A phenylalanine on one of the target's helices sits at the middle of this site, with positively charged residues on one side and a short strand and loop on the other. The target is a polymerase nucleotidyl transferase domain-containing protein from Bacteroidota, and the binder is a nanobody. All structures and binding outcomes here are computed, and none has been tested by experiment.

Target: MLDREQILNYLSANKAYFTSKYYVDKIGITGSFSRGDYTKNSDIDIVVFFNKEAKNNRIFRLYINLQEELEKHFHRNIDIIVNGKVLPAFQDKVLKETQYV

Starting nanobody: EVQLQESGGGLVQAGGSLRLSCAASGRTDGLDYMGWFRQAPGKEREFVAEISLAAGSTYYADSVKGRFTISRDNAKNTVYLQMNSLKPEDTAVYYCAALRLPYKGARYWGQGTQVTVSS

A model of the two together, with the target as the first chain:
Amino acid sequence: MLDREQILNYLSANKAYFTSKYYVDKIGITGSFSRGDYTKNSDIDIVVFFNKEAKNNRIFRLYINLQEELEKHFHRNIDIIVNGKVLPAFQDKVLKETQYV
Amino acid sequence: EVQLQESGGGLVQAGGSLRLSCAASGRTDGLDYMGWFRQAPGKEREFVAEISLAAGSTYYADSVKGRFTISRDNAKNTVYLQMNSLKPEDTAVYYCAALRLPYKGARYWGQGTQVTVSS
Repeated sequence: MLDREQILNYLSANKAYFTSKYYVDKIGITGSFSRGDYTKNSDIDIVVFFNKEAKNNRIFRLYINLQEELEKHFHRNIDIIVNGKVLPAFQDKVLKETQYV
Repeated sequence: EVQLQESGGGLVQAGGSLRLSCAASGRTDGLDYMGWFRQAPGKEREFVAEISLAAGSTYYADSVKGRFTISRDNAKNTVYLQMNSLKPEDTAVYYCAALRLPYKGARYWGQGTQVTVSS
């Protein structure tokens, strides 16, 4: 069963690649994989900070391509949370639960 | 949820033009972006064009820049892809996509419309 450490190790090992290809400043996990209460069917919740260069209307392409690449790698549904786009009611939860690499 | 319906595909000779439409229906409030990807037989799906629904700003793949134009009609929740100077290598299934970002992002896809450019 896919576990938390497998996800973190992959993200960590590929951090420079995500920075270069997807303009990512920070990437991490949140949700059930971060809390430890995931199941074999849990979605993987990824938090990303796209850098300043990505902000200029590249988010759509970057988001969709990153999501698809991660789905192909992990064979799981990937939910991506873009920091700075989180509704105020959810910001504290995201901050508390997120583990960055 | 959001449903996306593409239209306007077809067969056209090289050098010709087509206009694709993508109508969004359902819970369309709060969509941040809409745009187009395409997939040719035996190839990976590739980005074509996007528009920010709030700002109206656009971005294009290098292979279509100067030939394709994305635009929107917010009143109809519809985006358009005007494709000019079409080339045989533009032959693909064109997919409309939409993105909503708050909290957990949601990605939506249409079923695709075939564009065939004959030489």

Numbering runs sequentially along each chain, without an antibody scheme. That phenylalanine, target F60, is surrounded by binder Y33, F37, F47, E50, A97 and L99. The binder's CDR2 faces target N57, R58 and R61, while CDR3 reaches across Y63 to the strand at I80 and the loop at K85. The starting nanobody is the first lead.

The first design, with S52T and Y103N, is predicted to be a stronger binder than the current lead. In CDR2, S52 has no steady partner, whereas T52 rests against target N57. In CDR3, Y103 lies on target F90 and V94. The smaller N103 gives up V94, keeps F90 and hydrogen bonds with the backbone of K85 and L87, suggesting a closer fit to that loop. Either edit may be responsible, and both are carried forward.

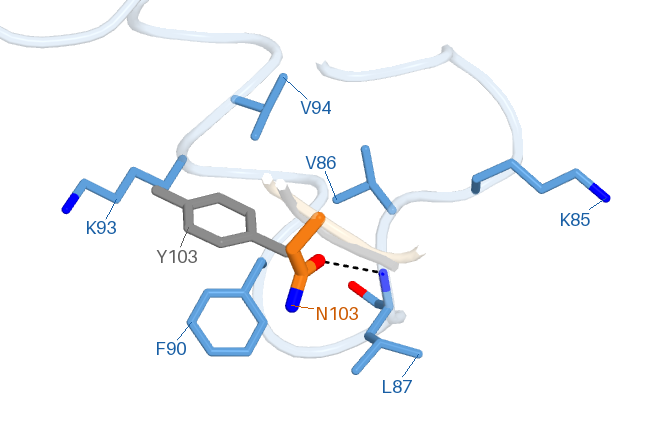
Y103N beside target K85, L87, F90 and V94, with the old side chain gray, the new one orange and target residues blue. Each close-up shows one of several predicted models, with close polar atoms joined by dashes; the text goes by what most predictions agree on, which may be fewer bonds.

According to the prediction, the L99F and G105T design binds far worse than the current lead. No reliable complex emerges, so only the old contacts offer clues. Binder L99 fits against target F60 and Y63, and G105 pairs backbone to backbone with I80. Larger side chains could crowd either spot.

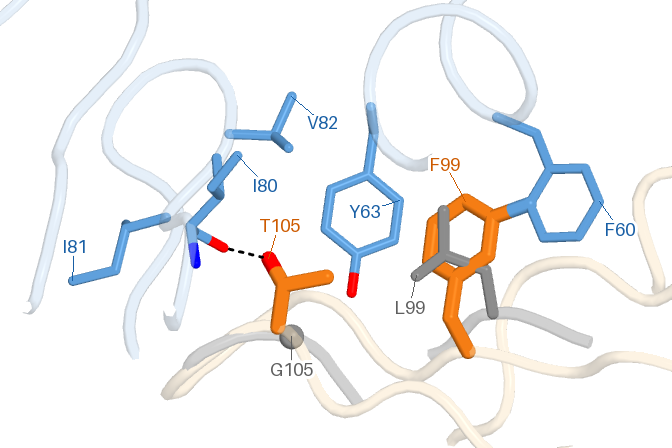
G105T and L99F among target F60, Y63, I80 and V82.

With T52I and L99F, predicted binding suffers heavily, again without a dependable pose. Isoleucine removes the hydroxyl beside target N57, and phenylalanine puts a rigid ring against F60 and Y63. The shared L99F is the natural suspect, though it is not isolated.

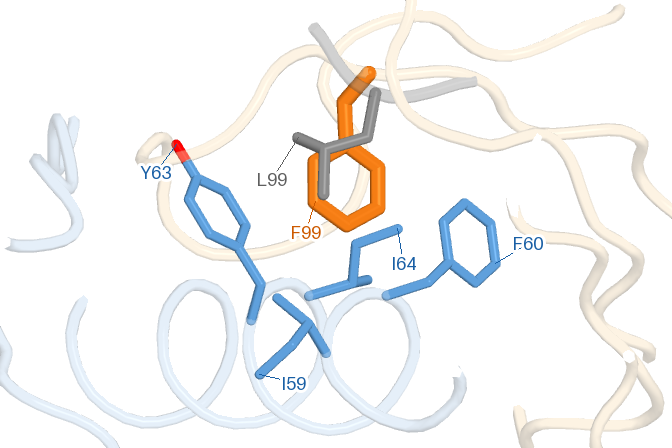
L99F near target F60, Y63 and I64, with the variant laid onto the earlier design's pose.

Relative to the current lead, Y33D with Y59R seems to strongly disfavor complex formation. In the lead, CDR1's Y33 hydrogen bonds to target N56 and covers I59 and F60, but the short D33 keeps only F60. In CDR2, Y59 lies along target N57, R58 and R61. Its replacement brings positive charge close to both arginines, which probably repel it.

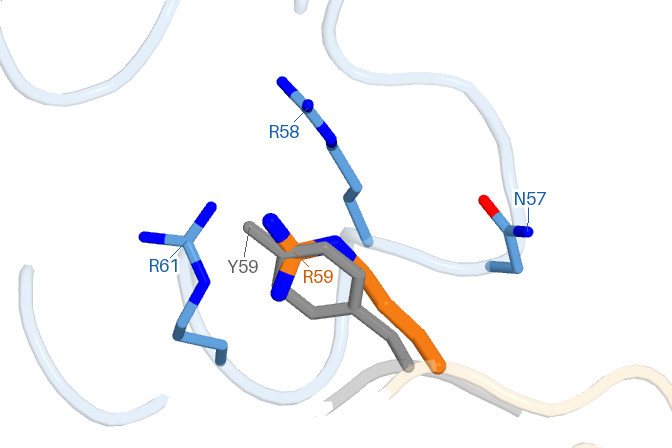
Y59R beside target N57, R58 and R61.

Introducing E50Y and N103Q sharply lowers the predicted affinity. Binder E50 touches target N57, R58 and F60 and hydrogen bonds to the backbone of F60 and R61, as suits a carboxylate near the start of a helix. Y50 retains only the F60 contact. The longer Q103 loses the hydrogen bond to target L87, and the salt bridge from binder E44 to target K72 also disappears.

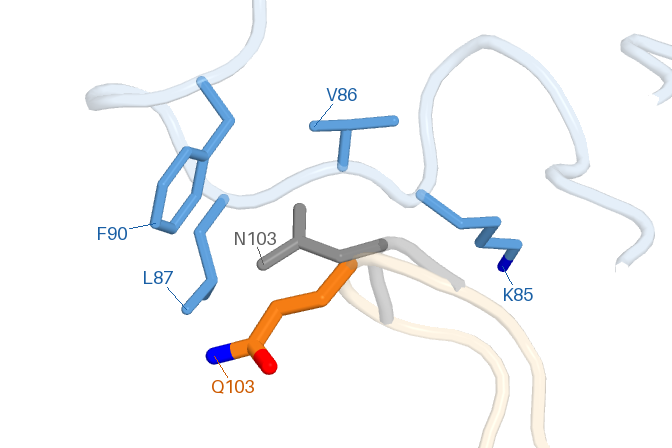
N103Q beside target K85, L87 and F90.

After Y33F and N103Y, the computed affinity is much lower. Lacking the hydroxyl, binder F33 makes no hydrogen bonds to target N56, and it also loses I59. Y103 returns to target F90 and V94 but gives up L87. Both edits exchange polar anchoring for plain ring contact, which may explain the drop.

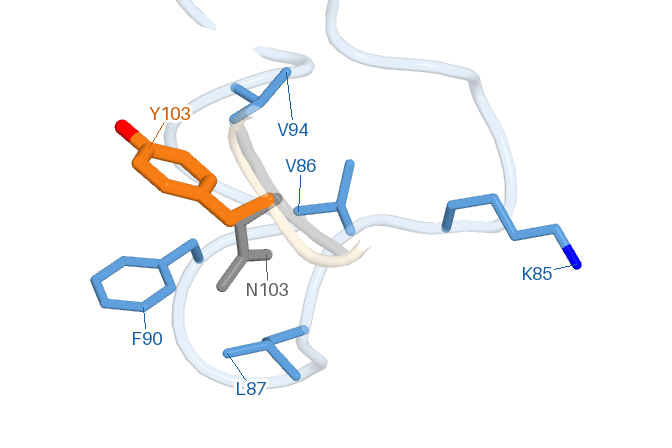
N103Y beside target K85, L87, F90 and V94.

The design carrying T52I and N103D is modelled as a weaker binder than the current lead. Binder I52 shifts from target N57 to N56. D103, shaped like asparagine, preserves the hydrogen bonds to K85 and L87 but leaves F90. Binder F47 also loses target F60, hinting at a wider disturbance. Since T52I allows a pose here, suspicion of L99F grows.

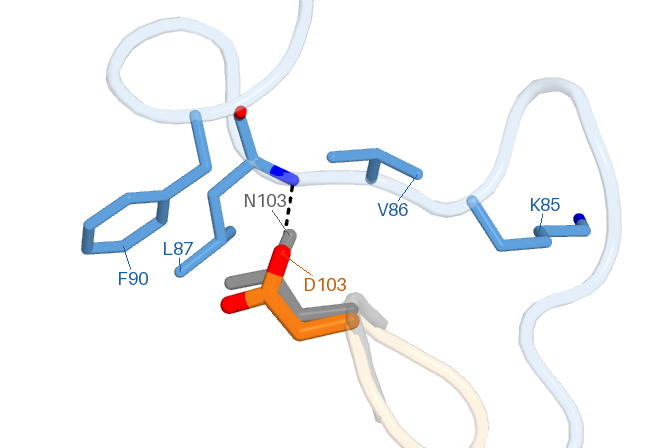
N103D beside target K85, L87 and F90.

The prediction has the P102E and G105V design binding far worse than the current lead. Binder P102 rests on target L87, whereas E102 abandons that hydrophobic contact and only grazes K85. V105 keeps the backbone bond to target I80 and adds packing on Y63 and I80. The contacts show no obvious fault at 105, so losing L87 is the more visible cost.

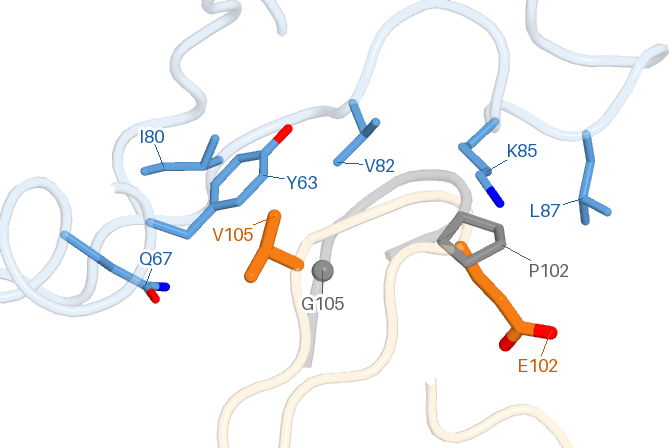
G105V and P102E among target Y63, I80, K85 and L87.

With Y33W and Y59F, modelled binding falls steeply. Binder W33 touches only target F60, losing N56 and I59, and F59 keeps R58 but loses N57 and R61. The bond from binder E50 to the R61 backbone goes too. Removing both tyrosine hydroxyls probably suits this polar edge poorly.

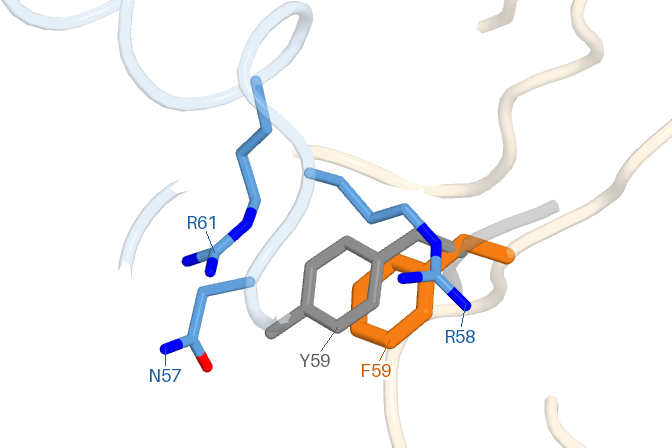
Y59F beside target N57, R58 and R61.

Compared with the current lead, Y59D with A106K is expected to favor complex formation. Where the tyrosine simply lies against target R58 and R61, D59 forms salt bridges with them while still touching N57. Binder E50 gains a bond to the R58 backbone. CDR3 position 106 only brushes target Y63 before and after, so charge pairing at 59 is the likelier cause. Both edits join the lead.

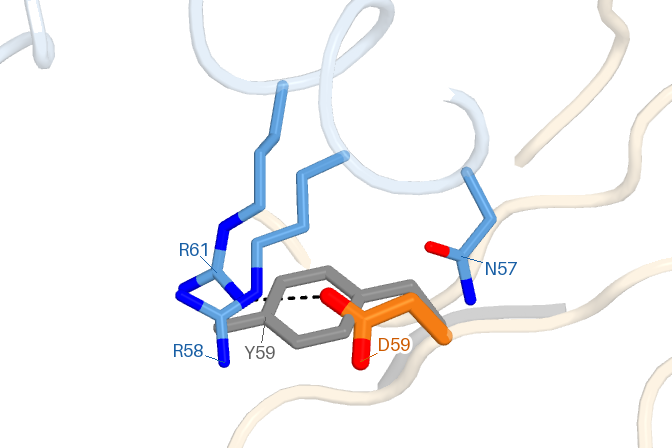
Y59D beside target N57, R58 and R61.

Introducing D59S and P102L raises the predicted affinity. Binder S59 trades the salt bridges for hydrogen bonds to target R61 and the N57 backbone, and nearby binder S57 gains one to N57. A small polar residue thus appears to serve here even without charge. L102, like the proline, sits on target L87, perhaps covering it better. This design becomes the current lead.

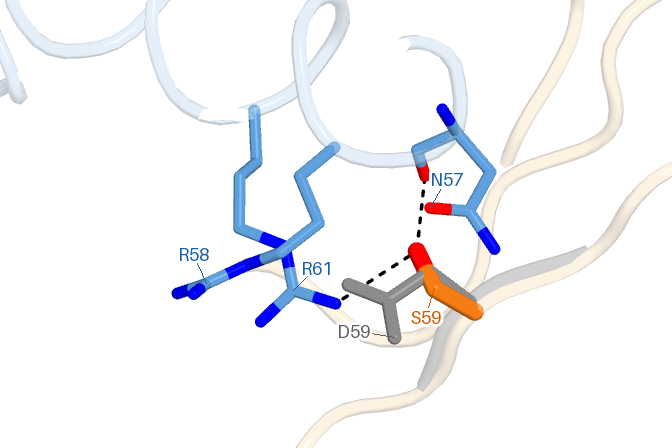
D59S beside target N57, R58 and R61.

After E50W and K104L, the computed affinity is far lower, and the complex cannot be placed with confidence. In the lead, binder E50 adds a salt bridge with target R61 to its backbone bonds, and K104 pairs with target D45 and D79. Hydrophobic replacements can supply neither charge pairing.

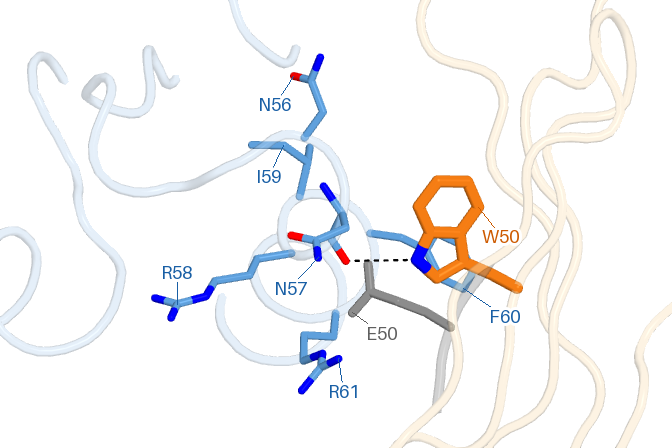
E50W beside target N57, R58, F60 and R61.

As a variant of the current lead, G35Y with L102V is predicted to be a much weaker binder, with no trustworthy pose. CDR1's G35 just skims target F60, so a tyrosine may take up room that ring needs. Valine shortens the side chain facing target L87, although proline serves there in earlier leads.

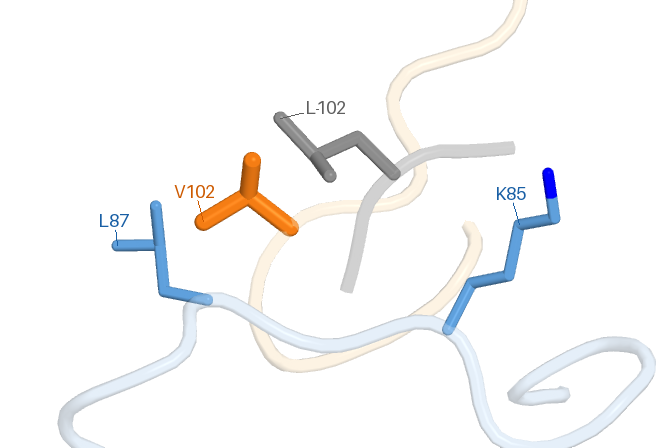
L102V beside target K85 and L87.

According to the prediction, the G35F and G105F design binds far worse than the current lead, and its placement is uncertain. One new ring sits by target F60, the other where the binder backbone meets I80. Crowding is plausible at both.

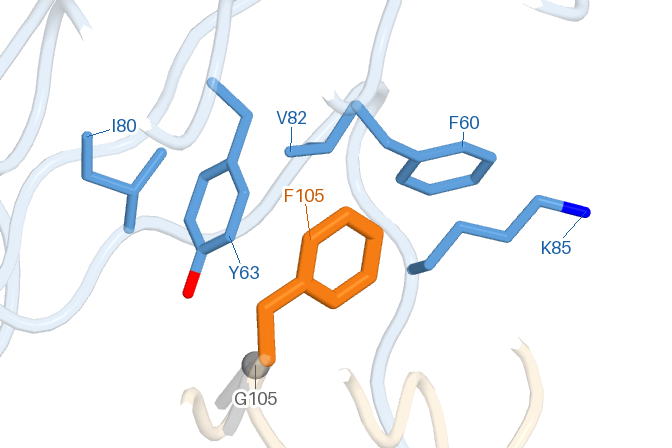
G105F among target Y63, I80 and V82.

With S59Y and N103G, predicted binding deteriorates greatly. Binder Y59 again lies along target N57, R58 and R61 but lacks the serine's hydrogen bonds, and binder E50 loses its R61 salt bridge. G103 keeps the backbone pairing with target K85 but, having no side chain, loses L87 and F90. Either loss could matter.

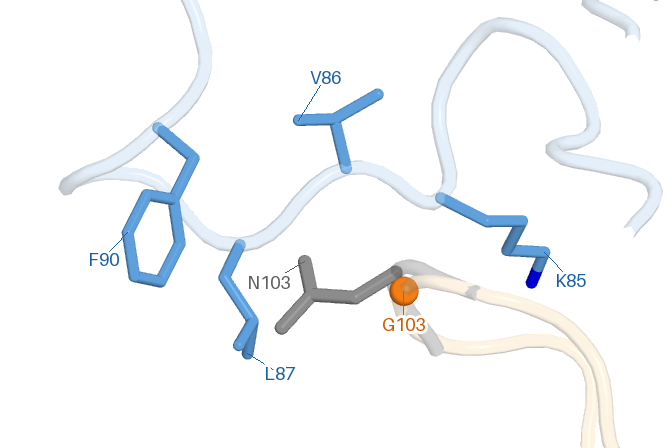
N103G beside target K85, L87 and F90.

Relative to the current lead, Y33F with L99F seems to heavily disfavor complex formation, leaving no credible pose. The pair removes the hydroxyl facing target N56 and enlarges the residue against F60 and Y63. Each edit also appears in earlier designs that fare badly.

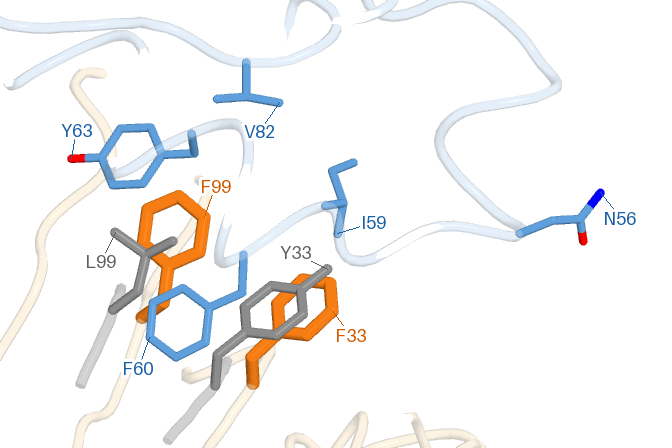
Y33F and L99F among target N56, I59, F60 and Y63.

The best design overall carries S52T, Y59S, P102L, Y103N and A106K. It is predicted to bind far better than the starting nanobody, with a confidently modelled interface.

Final nanobody: EVQLQESGGGLVQAGGSLRLSCAASGRTDGLDYMGWFRQAPGKEREFVAEITLAAGSTSYADSVKGRFTISRDNAKNTVYLQMNSLKPEDTAVYYCAALRLLNKGKRYWGQGTQVTVSS

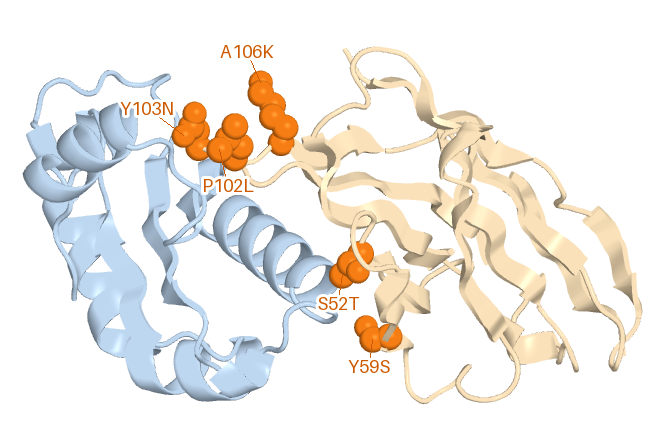
The whole final complex, with the target pale blue, the binder pale orange and side chains that differ from the start as orange spheres.

Because edits come in pairs, preferences at single positions remain inferences. Around target F60, Y63 and I64, the predictions favor keeping the binder's hydrophobic cradle of F37, F47, A97, L99 and W109, with glycine at 35 and 105. Along target N56 to R61, they favor hydrogen bonding through Y33, E50 and a small polar residue at 59, serine or aspartate, with threonine at 52. At the target's K85 to F90 stretch, they favor leucine or proline at 102 and asparagine at 103. The final model also pairs binder K104 with target D45 and D79, R107 with E71, and E44 with K72, although the last two binder residues are never varied. The predictions argue against extra bulk at 35, 99 and 105, aromatic rings at 50, replacing Y33, positive charge at 59, and negative charge at 102.